# Fitting a minibinder to a bacterial YcfA protein

The target is a bacterial protein of the YcfA family. Its binding site spans strands bearing arginine, histidine and isoleucine, the neighbouring loops, and a helix that presents a tyrosine.

Target sequence: MSQADKLLAKILSGTSDKNIAFEQLCQLLIKLGFDERIRGSHHIYTKDGIEEILNLQPKQGKAKAYQVKQVREVILKYELGEQDESAL

The binder is a 90-residue minibinder that meets this site with its second and third helices.

Starting sequence: SNKEIRQIKRLLRDYGEEFFDEVLALLKQAEKVRDDREAVRETKRDTLDQIKPVVEKKIRRRVRRLIHKIFRKNYGIEPTAEELLEDLEQ

The two are predicted to dock like this:
Amino acid sequence: MSQADKLLAKILSGTSDKNIAFEQLCQLLIKLGFDERIRGSHHIYTKDGIEEILNLQPKQGKAKAYQVKQVREVILKYELGEQDESAL
Amino acid sequence: SNKEIRQIKRLLRDYGEEFFDEVLALLKQAEKVRDDREAVRETKRDTLDQIKPVVEKKIRRRVRRLIHKIFRKNYGIEPTAEELLEDLEQ
Repeated sequence: MSQADKLLAKILSGTSDKNIAFEQLCQLLIKLGFDERIRGSHHIYTKDGIEEILNLQPKQGKAKAYQVKQVREVILKYELGEQDESAL
Repeated sequence: SNKEIRQIKRLLRDYGEEFFDEVLALLKQAEKVRDDREAVRETKRDTLDQIKPVVEKKIRRRVRRLIHKIFRKNYGIEPTAEELLEDLEQ
């Protein structure tokens, strides 16, 4: 299980929003196919087919809890966390 | 606050449509968290920080005043003393 897969599960659970490393959140978004633009301390993520623009800024190396919630809602809304189901 | 957002778009015209869209995303985020005053205040701070390194001083002052007005009207968030001082030192 990749680091990104572990983080995705953690974000989807909603139990650790105050303890998400900002860099790891950014790497997850890139893995999910978002394009990144950096403007000062702001990391801005866009993806074709997704209406929302994610404008994220770290707080002491951590993602802000409400921005983690925003990312979770986008992942769920567009089903970005859907992987091939196991052969069950 | 459609009037204020339209004025911000006009003032930021020379910085590109993508830059305005990035600022607008923060303003939309404030609405999504309107029931959490701490999150609204943080979003306002993030919005002010977004324009500071990019926007020239004269335009930045006008845009900051519009941002203060939006947050005051929509969420009851007054500018802090620090933010007011920053506006004067522009």

All structures and binding effects here are computed predictions, not experimental measurements. Each trial makes one or more replacements in the baseline, the best design so far, and is judged against it.

## The contacts around target Tyr66 and Asn55

Problem: Binder Ala39 rests against target Tyr66, while binder Asp46 hydrogen-bonds to that tyrosine and forms a salt bridge with target Lys64. Where does A39F+D46S stand relative to the baseline?

Solution: Far behind in predicted binding, with no reliable bound arrangement. Serine gives up the charge and phenylalanine may crowd the tyrosine, so either could be responsible.

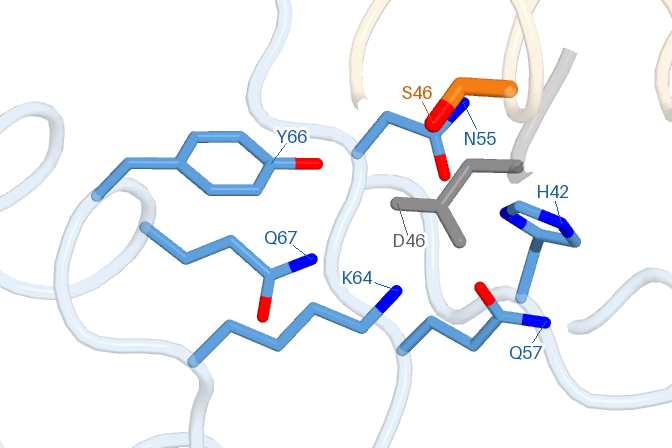
D46S near target Lys64 and Tyr66, with the old side chain gray, the new one orange and target residues blue. Only one of the repeated predictions is pictured each time, with dashes for its possible hydrogen bonds; only those that persist from model to model count as bonds in the text.

Problem: Binder Leu26 lies against target Asn55, and binder Asp46 engages target Lys64 and Tyr66. Does L26N+D46F make a better binder?

Solution: No, a much worse one is predicted, and its placement is uncertain. Losing the acid, adding a bulky ring or making position 26 polar could each contribute.

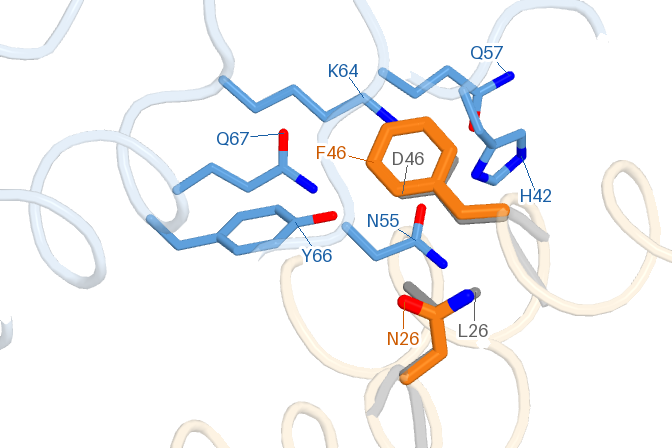
L26N+D46F laid onto the baseline pose, near target Asn55, Lys64 and Tyr66.

## Facing the target's strands

Problem: Binder Glu22 forms salt bridges with target Arg37 and Arg39, touches target Ile44 and has a backbone hydrogen bond with target Asn55. Might E22K bind more poorly?

Solution: Yes, far poorer binding is expected. No dependable complex emerges, probably because lysine puts a positive charge beside the arginines that glutamate attracts.

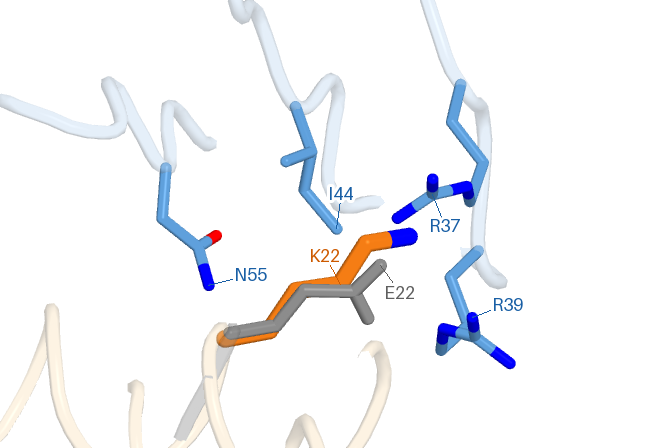
E22K laid onto the baseline pose, beside target Arg37 and Arg39.

Problem: One helical turn away, binder Glu18 also pairs with target Arg37. Does E18Y render the binder less effective?

Solution: Yes, it is predicted to be less effective. The new contacts are uncertain, but a neutral ring presumably cannot replace the attraction between acid and arginine.

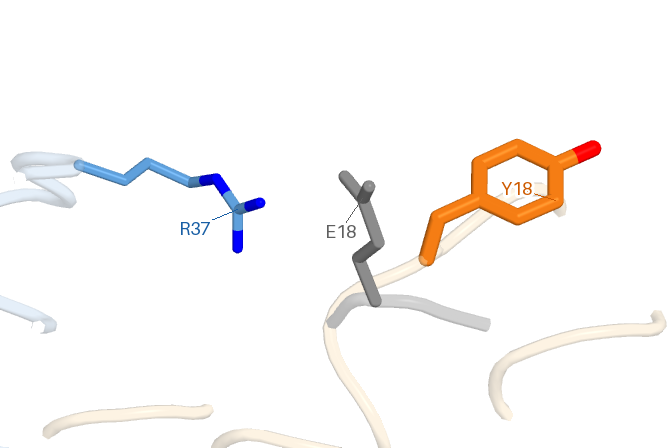
E18Y laid onto the baseline pose, beside target Arg37.

Problem: Binder Glu22 pairs with the target arginines, and binder Gln50 hydrogen-bonds to target His42 and Asn55. What should E22I+Q50L do to binding strength?

Solution: Weaken it, according to the prediction, which leaves the docking unresolved. These aliphatic side chains offer neither charge nor hydrogen bonds, though their separate effects are unknown.

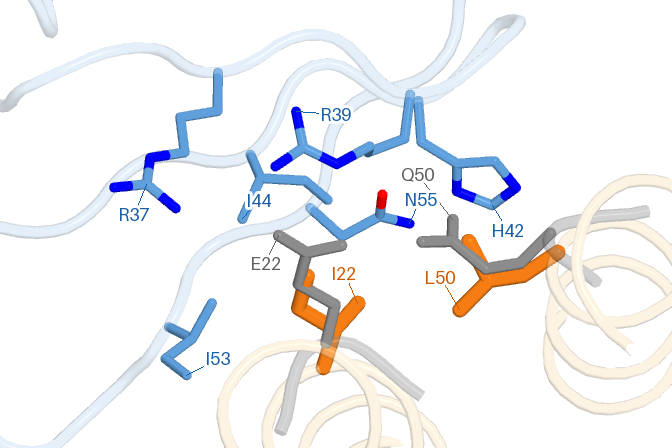
E22I+Q50L among target Arg37, Arg39, His42 and Asn55.

Problem: Binder Gln50 leans on target His42 as well as hydrogen-bonding to it and to target Asn55. Following Q50F, how does the binder compare with the baseline?

Solution: It is predicted to bind far better and becomes the baseline. Phe50 gives up the hydrogen bonds and settles against target Arg39, His42 and Ile44. A flat, nonpolar ring probably suits this patch, since arginine and histidine offer flat faces and isoleucine a greasy surface. Elsewhere, binder Asp46 gains packing against target Lys64, binder Ala39 leaves target Tyr66, and binder Glu42 loses its salt bridge to target Lys59.

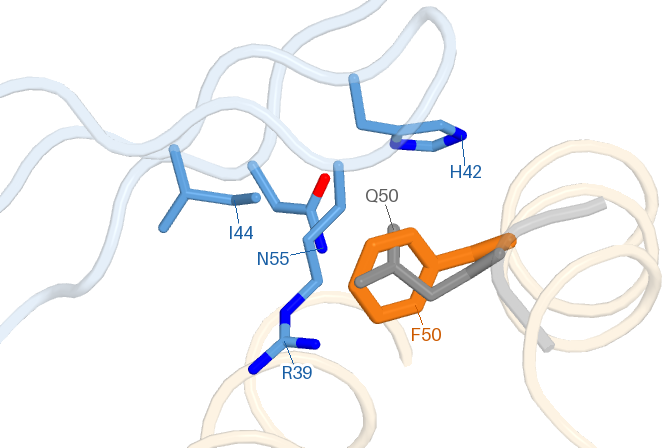
Q50F beside target Arg39, His42 and Ile44.

Problem: Binder Glu42 now touches target Lys64 and Tyr66, while binder Phe50 covers the strand patch. Where does E42Q+F50D stand against the baseline?

Solution: Far behind in computed binding, without a trustworthy pose. Small, charged aspartate seems a poor substitute for the ring, although E42Q may share the blame.

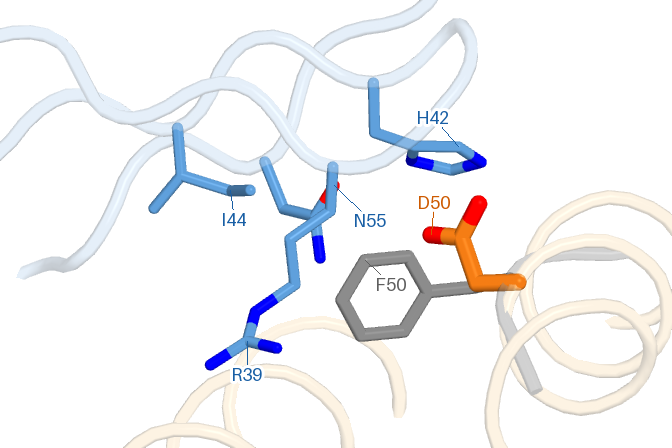
F50D laid onto the baseline pose, near target Arg39, His42 and Ile44.

## Between the target's helix and strands

Problem: Binder Leu26 touches target Asn55. Binder Gln29 lies against target Tyr66 and Gln70, hydrogen-bonding to the latter. Does L26F+Q29Y make a better binder?

Solution: Yes, the prediction is better, and both replacements join the baseline. Phe26 still touches target Asn55, while Tyr29 keeps the packing and now hydrogen-bonds to target Glu73. A salt bridge from binder Lys32 to target Glu52 disappears. The larger rings may fill the interface more fully, but neither can be credited alone.

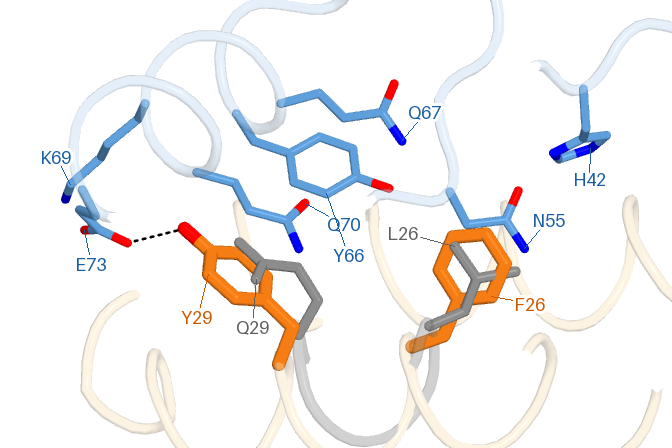
L26F+Q29Y with target Asn55, Tyr66, Gln70 and Glu73.

Problem: Binder Glu22 bridges target Arg37 and Arg39, whereas binder Thr43 only grazes target Tyr66. Might E22Y+T43F bind more poorly?

Solution: Yes, much poorer binding is expected, with no clear docking. Removing the acid is again a plausible cause, though either new ring might also crowd the interface.

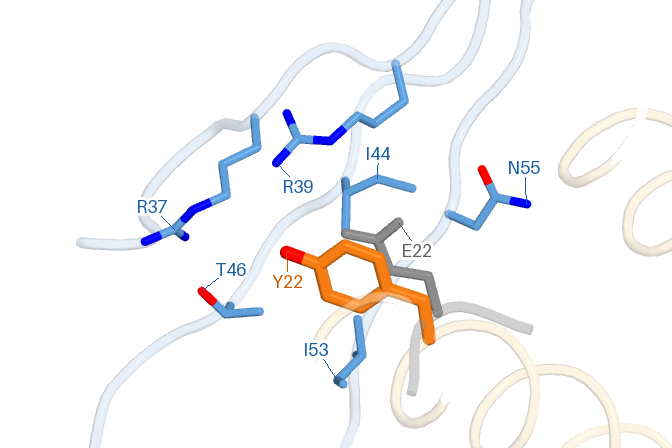
E22Y near target Arg37, Arg39 and Ile44.

Problem: Binder Tyr29 contacts target Tyr66, Gln70 and Glu73, and binder Phe50 contacts target Arg39, His42, Ile44 and Asn55. Does Y29T+F50Y render the binder less effective?

Solution: Yes, far less effective in the model. Thr29 hydrogen-bonds to target Gln70 but misses Glu73, and Tyr50 hydrogen-bonds to target Arg39 but leaves Ile44. Binder Glu22 loses its backbone hydrogen bond. These losses may outweigh the restored salt bridge of binder Lys32 and the closer contact of binder Thr43 with target Tyr66.

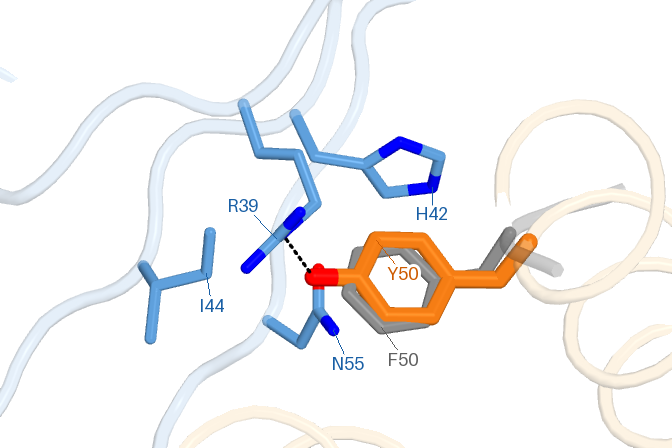
F50Y beside target Arg39, His42, Ile44 and Asn55.

Problem: Binder Glu22 holds the target arginines, and binder Phe26 rests on target Asn55. What would E22G+F26T be expected to do to binding?

Solution: Probably weaken it greatly. The model finds no convincing complex. Glycine removes the acid and tends to loosen helices, while threonine covers less surface, and any of these could matter.

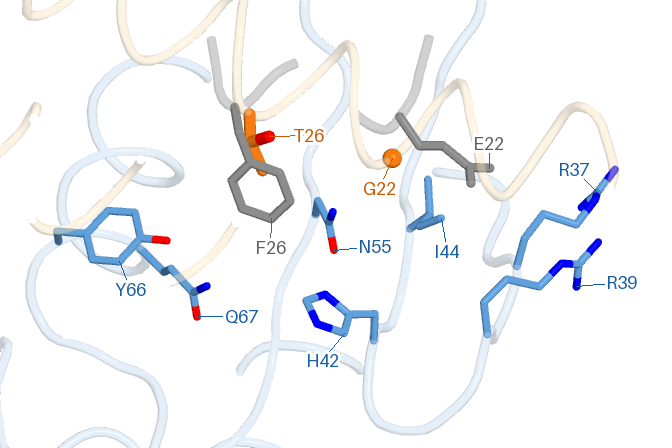
E22G+F26T near target Arg37, Arg39 and Asn55.

Problem: Binder Thr43 just brushes target Tyr66, and binder Lys73, on the fourth helix, has no lasting contact with the target. Following T43I+K73E, how does the binder compare?

Solution: It is predicted to bind better, and both replacements enter the baseline. Ile43 presses against target Tyr66, plausibly giving the ring a better nonpolar partner. Binder Glu22 gains packing with target Arg39, as does binder Tyr29 with target Glu73. The binder's own Glu73 makes no steady contact, so contacts cannot explain any part it plays.

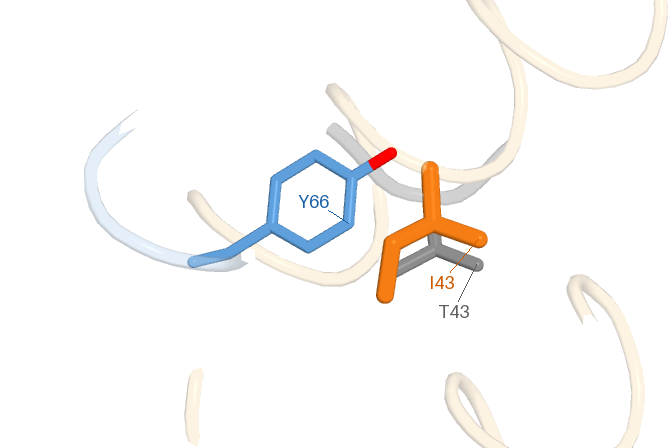
T43I beside target Tyr66.

## The rim and centre of the interface

Problem: Binder Val33 scarcely reaches target Lys69, while binder Asp46 pairs with target Lys64 and hydrogen-bonds to target Tyr66. Where does V33Q+D46S stand relative to the baseline?

Solution: Far behind, by prediction. Gln33 gains a hydrogen bond to target Lys69, and Ser46 hydrogen-bonds to target Lys64 and Tyr66, but the salt bridge is gone. This suggests that charge matters at position 46, though the trial does not isolate it.

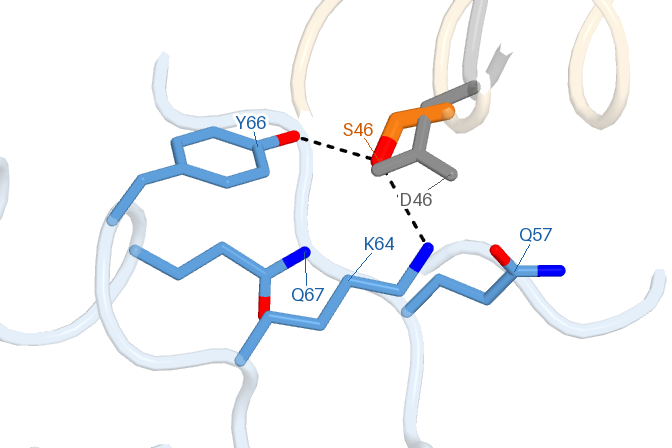
D46S with target Gln57, Lys64, Tyr66 and Gln67.

Problem: Binder Val33 skims target Lys69, and binder Phe50 sits on the patch around target Ile44. Does V33Y+F50H make a better binder?

Solution: No, a far worse one is predicted. Tyr33 reaches target Lys69, Gln70 and Glu73, while His50 hydrogen-bonds to target His42 and Asn55 but leaves Ile44. Binder Glu22 loses its backbone hydrogen bond and its packing with target Arg39, and binder Ala25 parts from target Ile53. Extra rim contacts apparently cannot offset a looser centre.

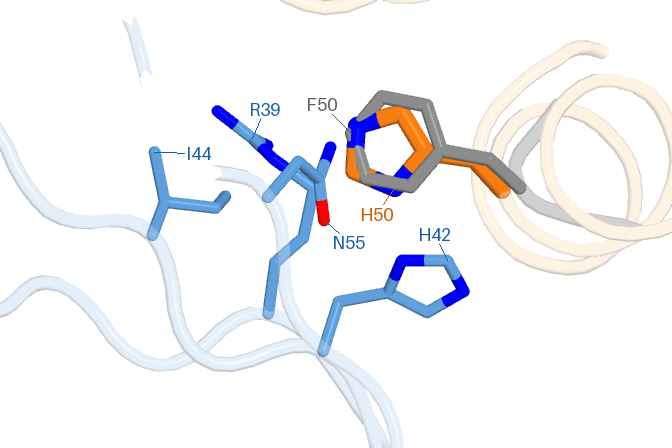
F50H among target Arg39, His42, Ile44 and Asn55.

Problem: Binder Phe50 spans target Arg39, His42, Ile44 and Asn55. Might F50Q, which restores the starting residue, bind more poorly?

Solution: Yes, poorer binding is expected. Gln50 touches target His42 and hydrogen-bonds to target Asn55, but misses the rest of the patch. Binder Phe26 and Val54 pick up target His42 and Arg39 respectively, while binder Glu22 loses packing with that arginine. This lone replacement supports the idea that broad packing is worth more here than hydrogen bonding.

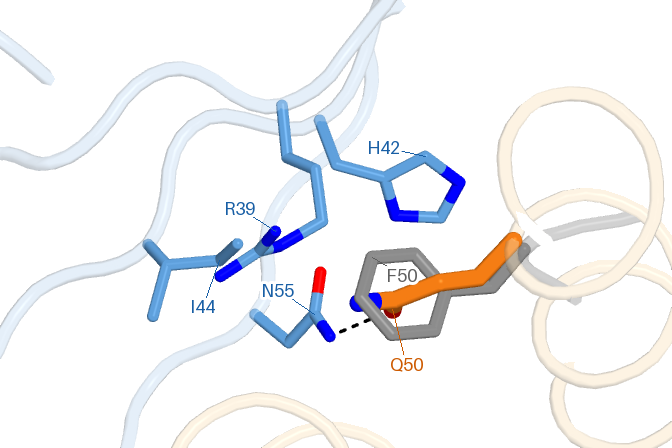
F50Q beside target Arg39, His42, Ile44 and Asn55.

Problem: Binder Asp46 bonds with target Lys64 and Tyr66, and binder Phe50 lies across the strands. Does D46I+F50Y render the binder less effective?

Solution: Yes, much less effective, as computed. Ile46 touches target His42 and Lys64 without polar bonds, and Tyr50 keeps the ring's contacts except target Asn55. Binder Glu22 and Tyr29 also lose some contacts. The missing acid, the added hydroxyl or both may be responsible.

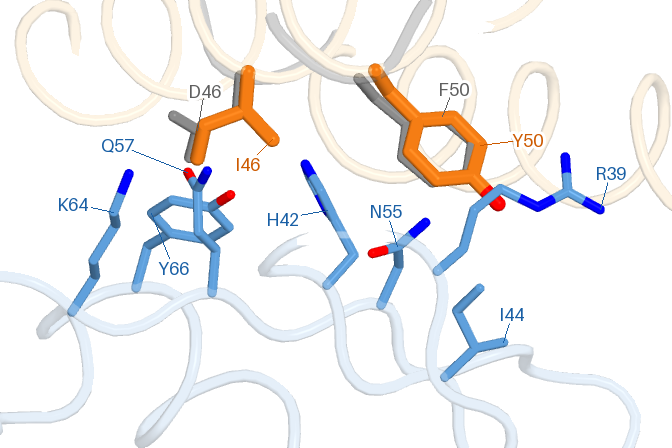
D46I+F50Y with target Arg39, His42, Lys64 and Tyr66.

## The flanks at target Arg39 and Tyr66

Problem: Binder Phe19 lies against target Arg39. What should F19Q do to binding strength?

Solution: It is predicted to weaken it. Gln19 hardly reaches the arginine, and binder Glu22 loses its backbone hydrogen bond with target Asn55. The ring may help seat this part of the second helix.

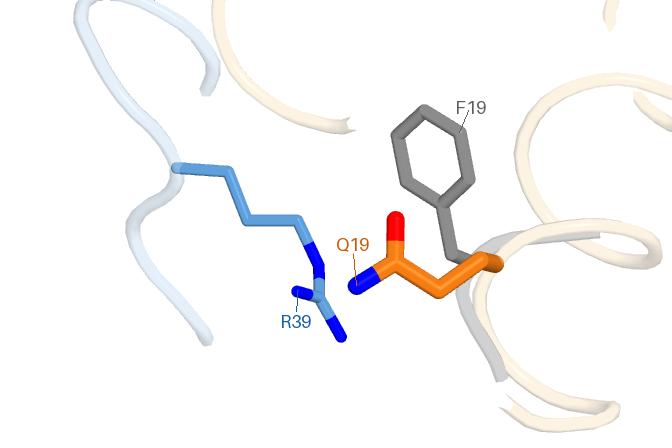
F19Q beside target Arg39.

Problem: Binder Phe26 meets target Asn55, and binder Glu42 meets target Tyr66. Following F26E+E42F, how does the binder compare with the baseline?

Solution: It is predicted to bind far worse, and the baseline stays. With no settled pose, contacts cannot explain why. Burying a charge at position 26 or losing an acid near the target's lysines are both possible costs.

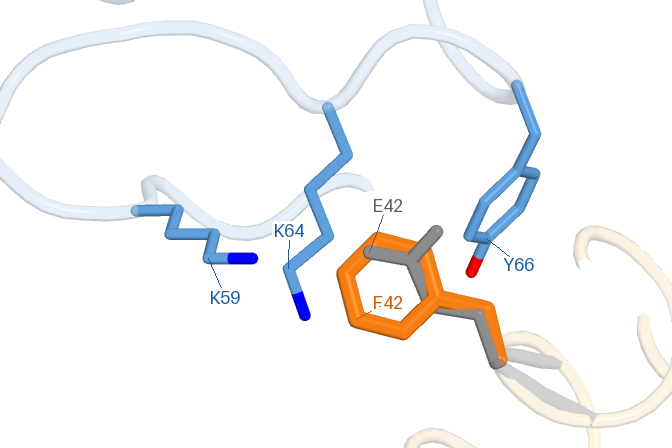
E42F laid onto the baseline pose, near target Lys59, Lys64 and Tyr66.

## The whole interface

The best design carries L26F+Q29Y+T43I+Q50F+K73E. It is predicted to bind far better than the starting design, and its interface is modelled with confidence.

Final sequence: SNKEIRQIKRLLRDYGEEFFDEVLAFLKYAEKVRDDREAVREIKRDTLDFIKPVVEKKIRRRVRRLIHKIFRENYGIEPTAEELLEDLEQ

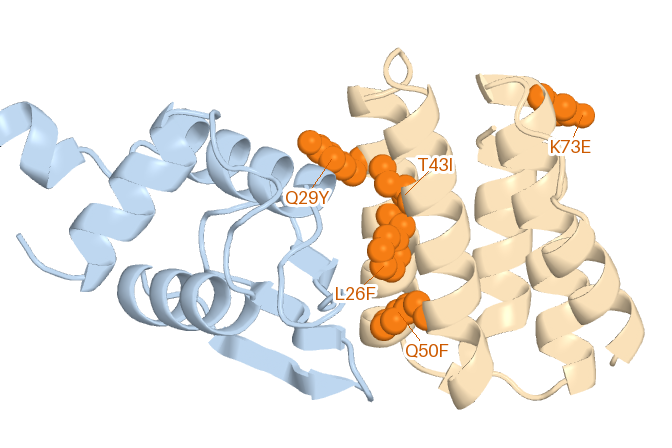
The final complex, with the target pale blue, the binder pale orange and side chains that differ from the start as orange spheres.

The predictions favor a nonpolar centre flanked by acids. The clearest preference is for phenylalanine at binder position 50, against target Arg39, His42 and Ile44. Glutamine does worse there, as do the paired replacements that include tyrosine, histidine or aspartate.

On one side, the predictions favor binder Glu18 and Glu22 facing the target arginines, supported by the ring of binder Phe19. On the other, they favor binder Asp46 between target Lys64 and Tyr66: every variant lacking it fares far worse, although each also carries another replacement. Aromatic residues at binder positions 26 and 29 are favored as a pair, covering target Asn55 and the target helix. So is binder Ile43, against target Tyr66, together with K73E.

By these predictions, a design should avoid a positive charge at position 22, the loss of acids that pair with the target's arginines and Lys64, and trading central nonpolar packing for extra hydrogen bonds.